Mutational analysis of a minibinder designed against a DUF4375 domain-containing protein

Target, a DUF4375 domain-containing protein: MSEIIDFYTRIKYKKDNMIKEDDILDDLDIYDAILELEYDTIVYYDEKLLTLQGRANWSYARTFSPSQERNELQEVAKNKGIDNLYYIFCSYSLSMGIVYGIINFDINNNAIYEKILKKENYEEVLEKLVPRLVKKFQVLNEEEEEYTDDGKDLDDVVEEMNDKISKYCYQEFIKFINETKLEELDFNC

Starting binder, 64 residues: MSPKFPDYDDFSELMDLLDELHHSDDEEKQVKKVEKALKRIGKKYGVKYILVKRKRGRYVIVQV

All structures and outcomes below were computed, so any statement about binding is a prediction about the interface that no experiment has checked.

(1) The first mutant of the starting binder was M1K/I61L. The N-terminal M1 only grazed target Y45, D46 and E47, while I61, in the binder's second strand, formed backbone hydrogen bonds with target T41 and V43 and rested against I42. The mutant scored level with the parent and was not kept. Both new residues reproduced the old contacts, probably because strand pairing relies on the backbone and leucine covers I42 much as isoleucine does.

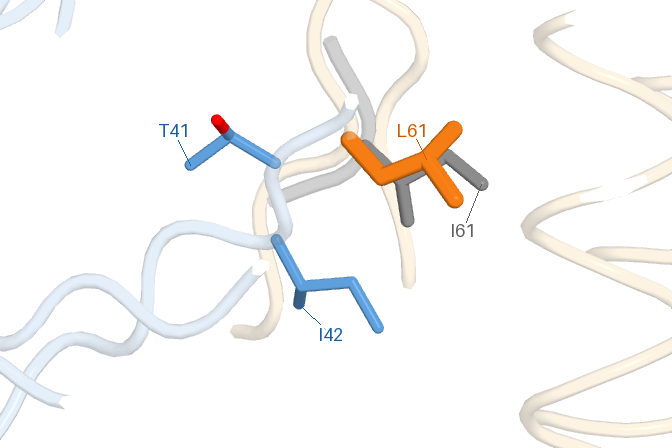
I61L beside target T41 and I42, with the old side chain in gray, the new one in orange and target residues in blue. Each close-up shows one of several predicted models, with close polar atoms joined by dashes; a bond that most other predictions lack is treated as absent in the text.

(2) Y8H/R58K altered the binder's first helix and second strand. Binder Y8 lay along target S166, K167 and Y170, hydrogen-bonding to D163 and S166. R58 touched target E38, bonded to the backbone of E38 and Y39, and formed a salt bridge with D40. This mutant underperformed in silico. H8 retained the packing and the S166 bond but lost D163, and K58 made no lasting contact. Lysine keeps the charge but lacks arginine's broad hydrogen-bonding group, which may have mattered, although either mutation could have been responsible.

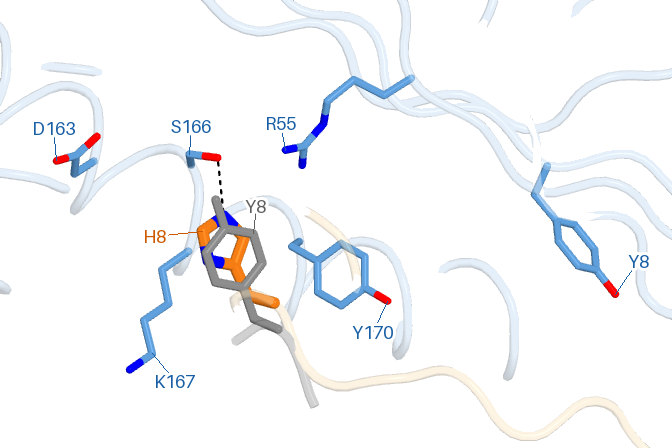
Binder Y8H with target Y8, R55, D163, S166, K167 and Y170.

(3) K48R/V64I changed two binder loop residues: K48 had no stable partner, and the C-terminal V64 touched target I24. Predicted binding was essentially unchanged, and the parent stayed. R48 gained a salt bridge with target E21, while I64 still touched I24. A peripheral charge pair may add little because water competes for both partners.

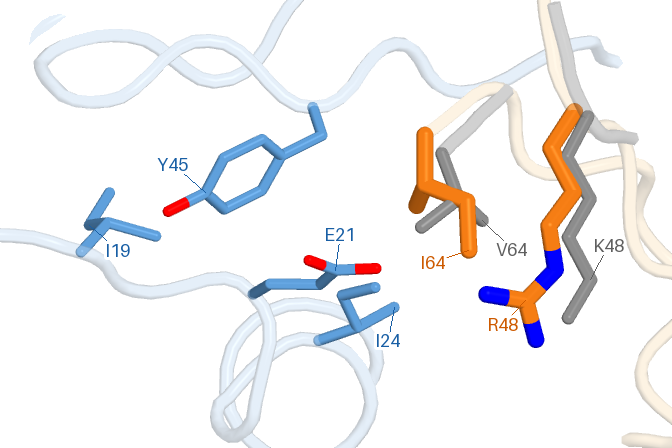
V64I and K48R with target I19, E21, I24 and Y45.

(4) In F5A/K55E, the residues replaced were F5, in the binder's N-terminal loop, which packed against target Y44, Q53 and I174, and K55, in its first strand, which touched target D32 and paired with E72. The mutant outperformed the parent in silico and replaced it. A5 retained only I174, and E55 sat near the like-charged D32. Binder V62 gained contact with target L28, and binder R54 shifted its packing from D32 to Y31. The local changes looked like losses and did not explain the gain; the strands may have settled better against the target helix, but neither mutation could be credited alone.

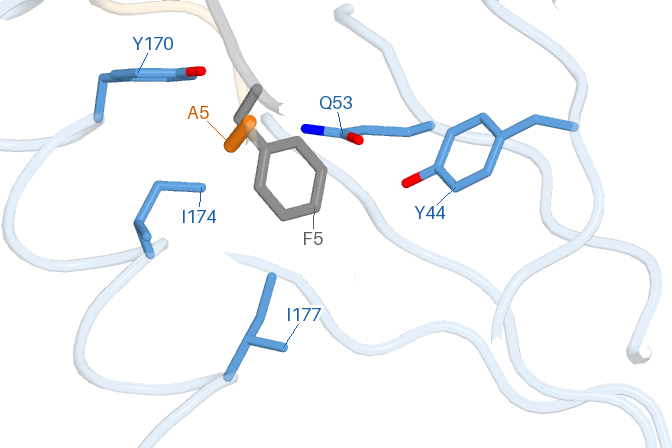
F5A with target Y44, Q53, Y170, I174 and I177.

(5) Y8F removed the hydroxyl from binder Y8, which in the new parent bonded to target D163 while its ring lay on S166, K167 and Y170. The result was a poorer predicted binder. F8 preserved the packing without the hydrogen bond, suggesting that this polar stretch of target helix preferred a ring that also carried a polar group.

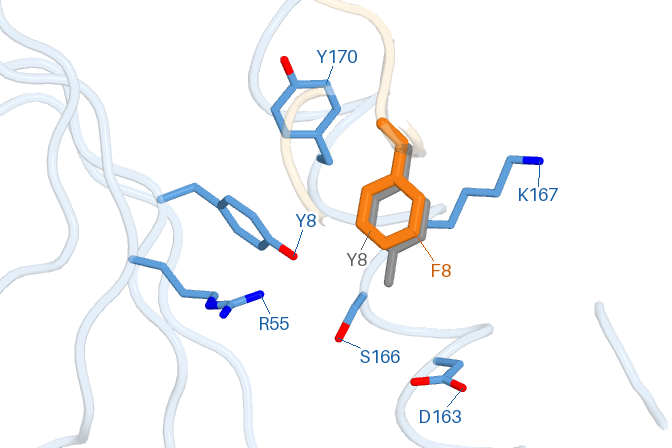
Binder Y8F with target Y8, R55, D163, S166, K167 and Y170.

(6) F11V changed a residue in the binder's first helix that packed against target G54, R55 and Y170. It scored far below the parent. V11 reached only Y170. Because glycine has no side chain, G54 probably left room that a large flat ring could fill and a short branched residue could not.

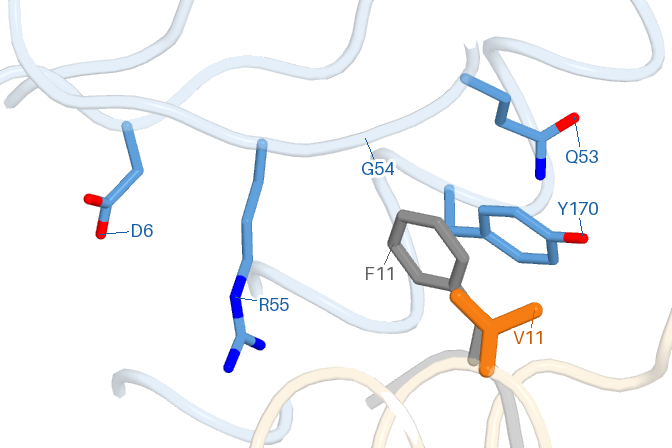
F11V with target D6, Q53, G54, R55 and Y170.

(7) E55K/V60L restored the lysine at binder position 55, where glutamate lay near target D32, and enlarged V60, a second-strand residue touching target L28, Y31 and T41. The pair was computed to be unfavorable. K55 regained its D32 contact and E72 salt bridge, whereas L60 touched Y31 and V43, and both it and binder V52 lost L28. Leucine may have fitted poorly between the target's helix and strand, though its effect was not separated from the lysine's.

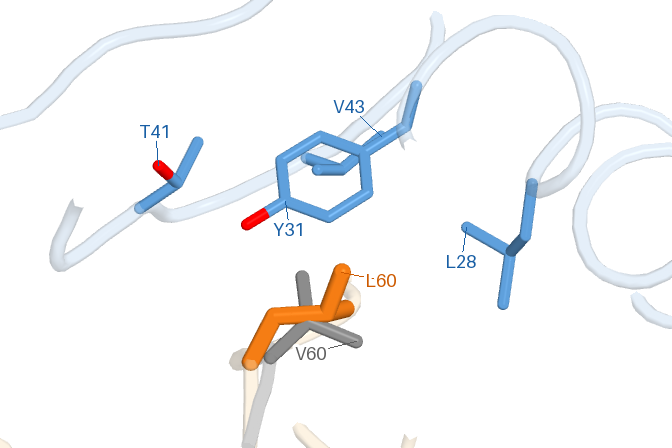
V60L with target L28, Y31, T41 and V43.

(8) F11L placed leucine where the binder's phenylalanine met target G54, R55 and Y170. This mutant was a poorer predicted binder than the parent. Like valine, leucine kept only Y170, although it cost less. Hydrophobicity alone therefore seemed insufficient, and the size and shape of the ring likely counted.

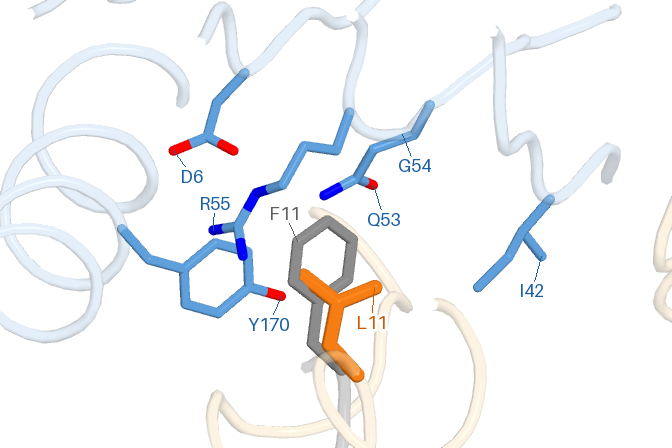
F11L with target D6, I42, Q53, G54, R55 and Y170.

(9) P6H replaced a proline in the binder's N-terminal loop whose backbone hydrogen-bonded to target Y170. The mutant scored above the parent and was carried forward. H6 kept that bond, while binder P3 gained packing on target I42 and binder K4 formed a salt bridge with D46. Binder V60 exchanged L28 for V43, and binder Y8 lost its D163 bond, which was evidently dispensable here. Since histidine added no contact itself, removing proline's backbone constraint may have let the loop lie better against the target.

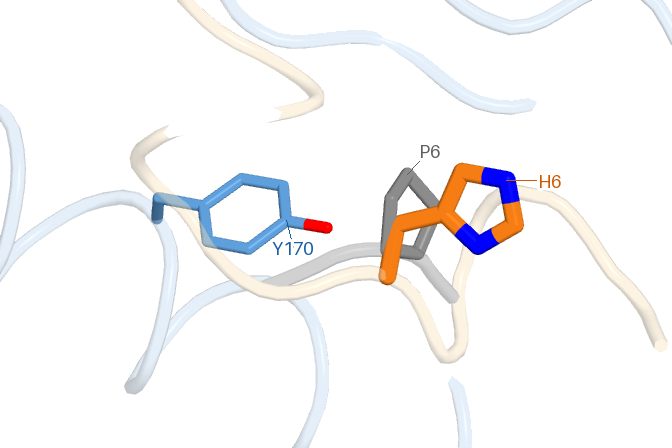
P6H beside target Y170.

(10) Y49H mutated a residue in the binder's first strand that scarcely reached target I42. It was computed to be highly unfavorable. H49 had no persistent target contact, and the binder shifted, losing the P3 packing on target I42, the K4 salt bridge to D46 and the R54 packing on Y31. So faint an original contact could hardly explain this; the tyrosine may instead have supported the binder's own fold.

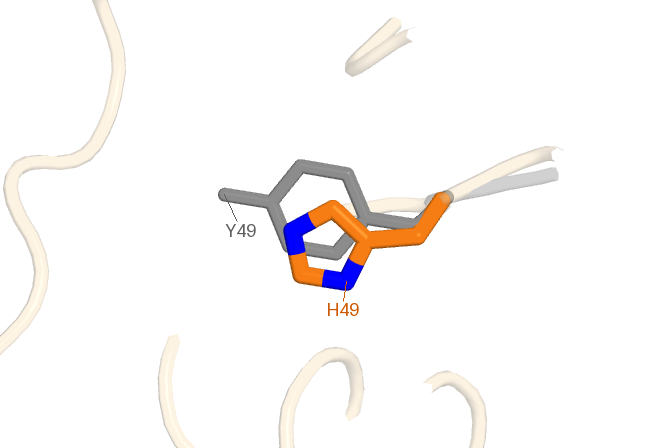
Y49H, with the old binder laid onto the new pose and no target residue near enough to draw.

(11) Q63Y changed a second-strand residue of the binder that paired with the backbone of target V43 and leaned on Y44. The mutant underperformed the parent in silico. Y63 kept both interactions, and binder S2 and V60 picked up contacts with target Y44 and L28, respectively. The contacts offered no explanation for the decline.

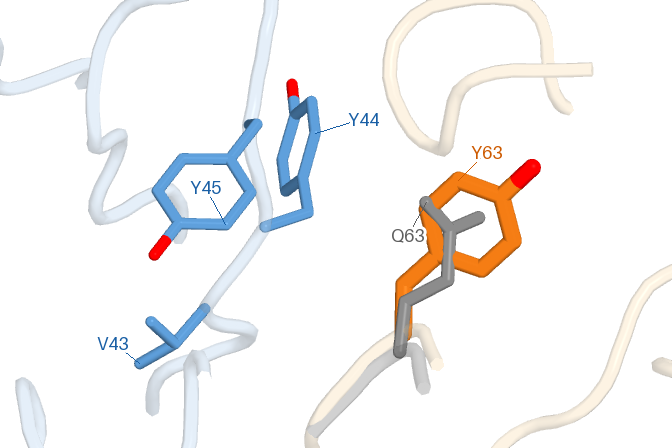
Q63Y with target V43, Y44 and Y45.

(12) K4Y replaced the binder loop lysine that formed a salt bridge with target D46. It scored below the parent. Y4 packed on target Y8 and Q53 and made a backbone hydrogen bond to Q53, while the binder's own Y8 recovered its bond to D163. These gains apparently did not repay the loss of a positive charge beside an acidic residue.

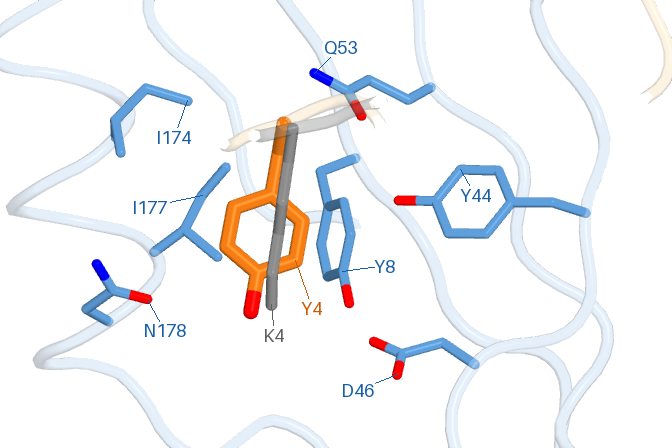
K4Y with target Y8, Y44, D46, Q53, I174, I177 and N178.

(13) F11E/L18R introduced charges into the binder's first helix, where F11 now packed on target G54 and Y170 and L18 touched D40. The mutant was a much poorer predicted binder. E11 kept only Y170, while R18 still touched D40 and added a bond to the T41 backbone. The binder moved, and its P3, K4 and M15 lost target I42, D46 and G54, respectively. Given the earlier F11 mutants, loss of the ring was a likely cause, but L18R was never tested alone.

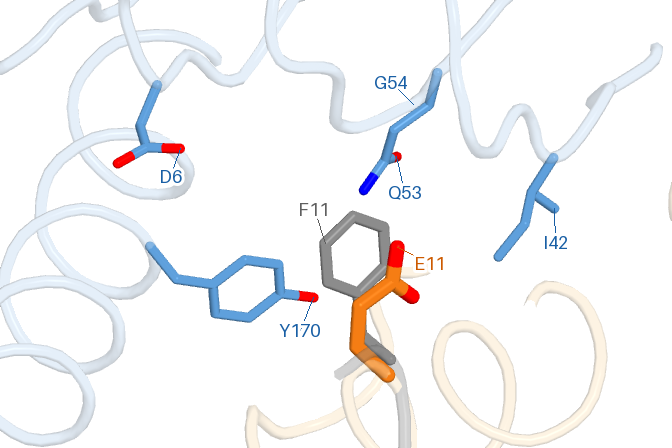
F11E with target D6, I42, Q53, G54 and Y170.

(14) E55Q removed the charge from a binder residue lying near target D32 and E72. The mutation was computed to be neutral and was not retained. Q55 packed on D32 without the like-charge pairing, which suggested that the negative charge had been neither necessary nor very costly.

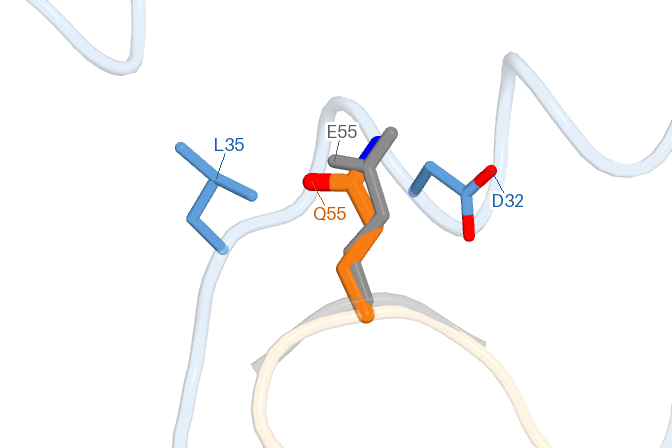
E55Q with target D32 and L35.

(15) Q63R returned to the binder glutamine that paired with target V43 and touched Y44. It scored about the same as the parent, which was kept. R63 preserved these contacts and added a hydrogen bond to the Y45 backbone. This position may suit a flexible polar side chain better than a rigid ring.

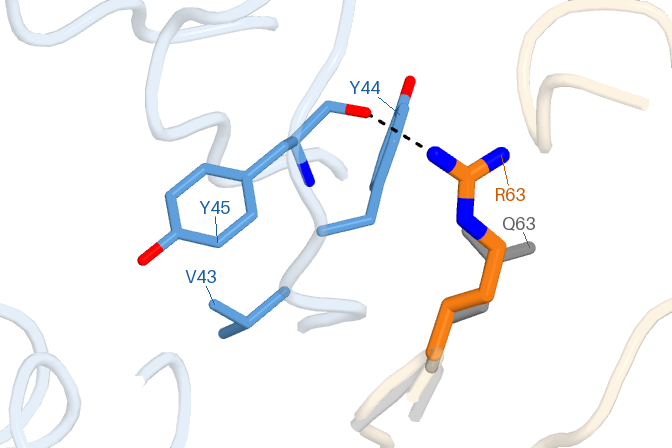
Q63R with target V43, Y44 and Y45.

(16) Y8W enlarged the binder ring lying on target S166, K167 and Y170. Predicted binding hardly differed from the parent's, and the mutation was not adopted. W8 extended the packing to D163. Like tyrosine, tryptophan is larger than phenylalanine and bears a polar group, and either feature might explain why it was tolerated.

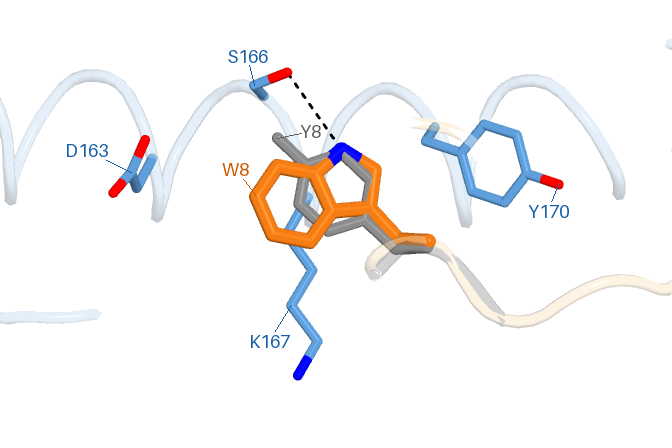
Binder Y8W with target D163, S166, K167 and Y170.

The best design overall was the ninth mutant, carrying F5A/P6H/K55E. It scored far above the starting binder, and its interface was predicted with confidence.

Final binder: MSPKAHDYDDFSELMDLLDELHHSDDEEKQVKKVEKALKRIGKKYGVKYILVKRERGRYVIVQV

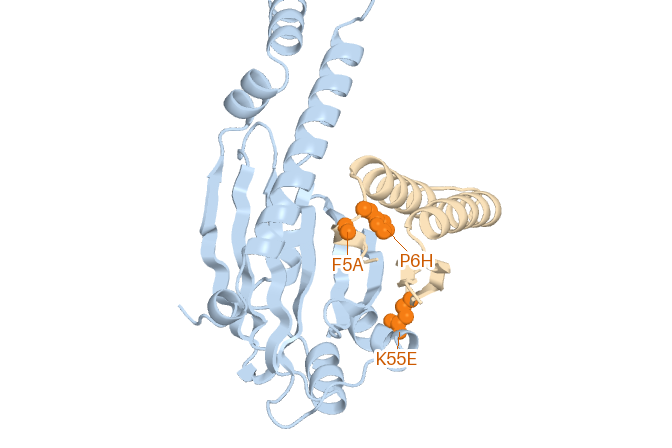
The final complex, with the target in pale blue, the binder in pale orange and side chains that differ from the start as orange spheres.

The predictions favored a binder whose strand paired with target T41 and V43 through the backbone of positions 61 and 63, with isoleucine or leucine at 61 and glutamine or arginine at 63. In the binder's helix, they favored phenylalanine at 11, against target G54 and Y170, and tyrosine or tryptophan at 8, along S166, K167 and Y170. The N-terminal loop did best with histidine rather than proline at 6 and lysine at 4, facing target D46. Alanine at 5, valine at 60 against target Y31, and arginine at 58 beside target D40 belonged to the best design but were varied only alongside other mutations, while position 55 accepted glutamate or glutamine. The changes to avoid, by these predictions, were smaller or charged residues at 11, histidine in place of Y49, phenylalanine at 8, and tyrosine at 4 or 63. Extra salt bridges and hydrogen bonds at the margins did not by themselves improve predicted binding.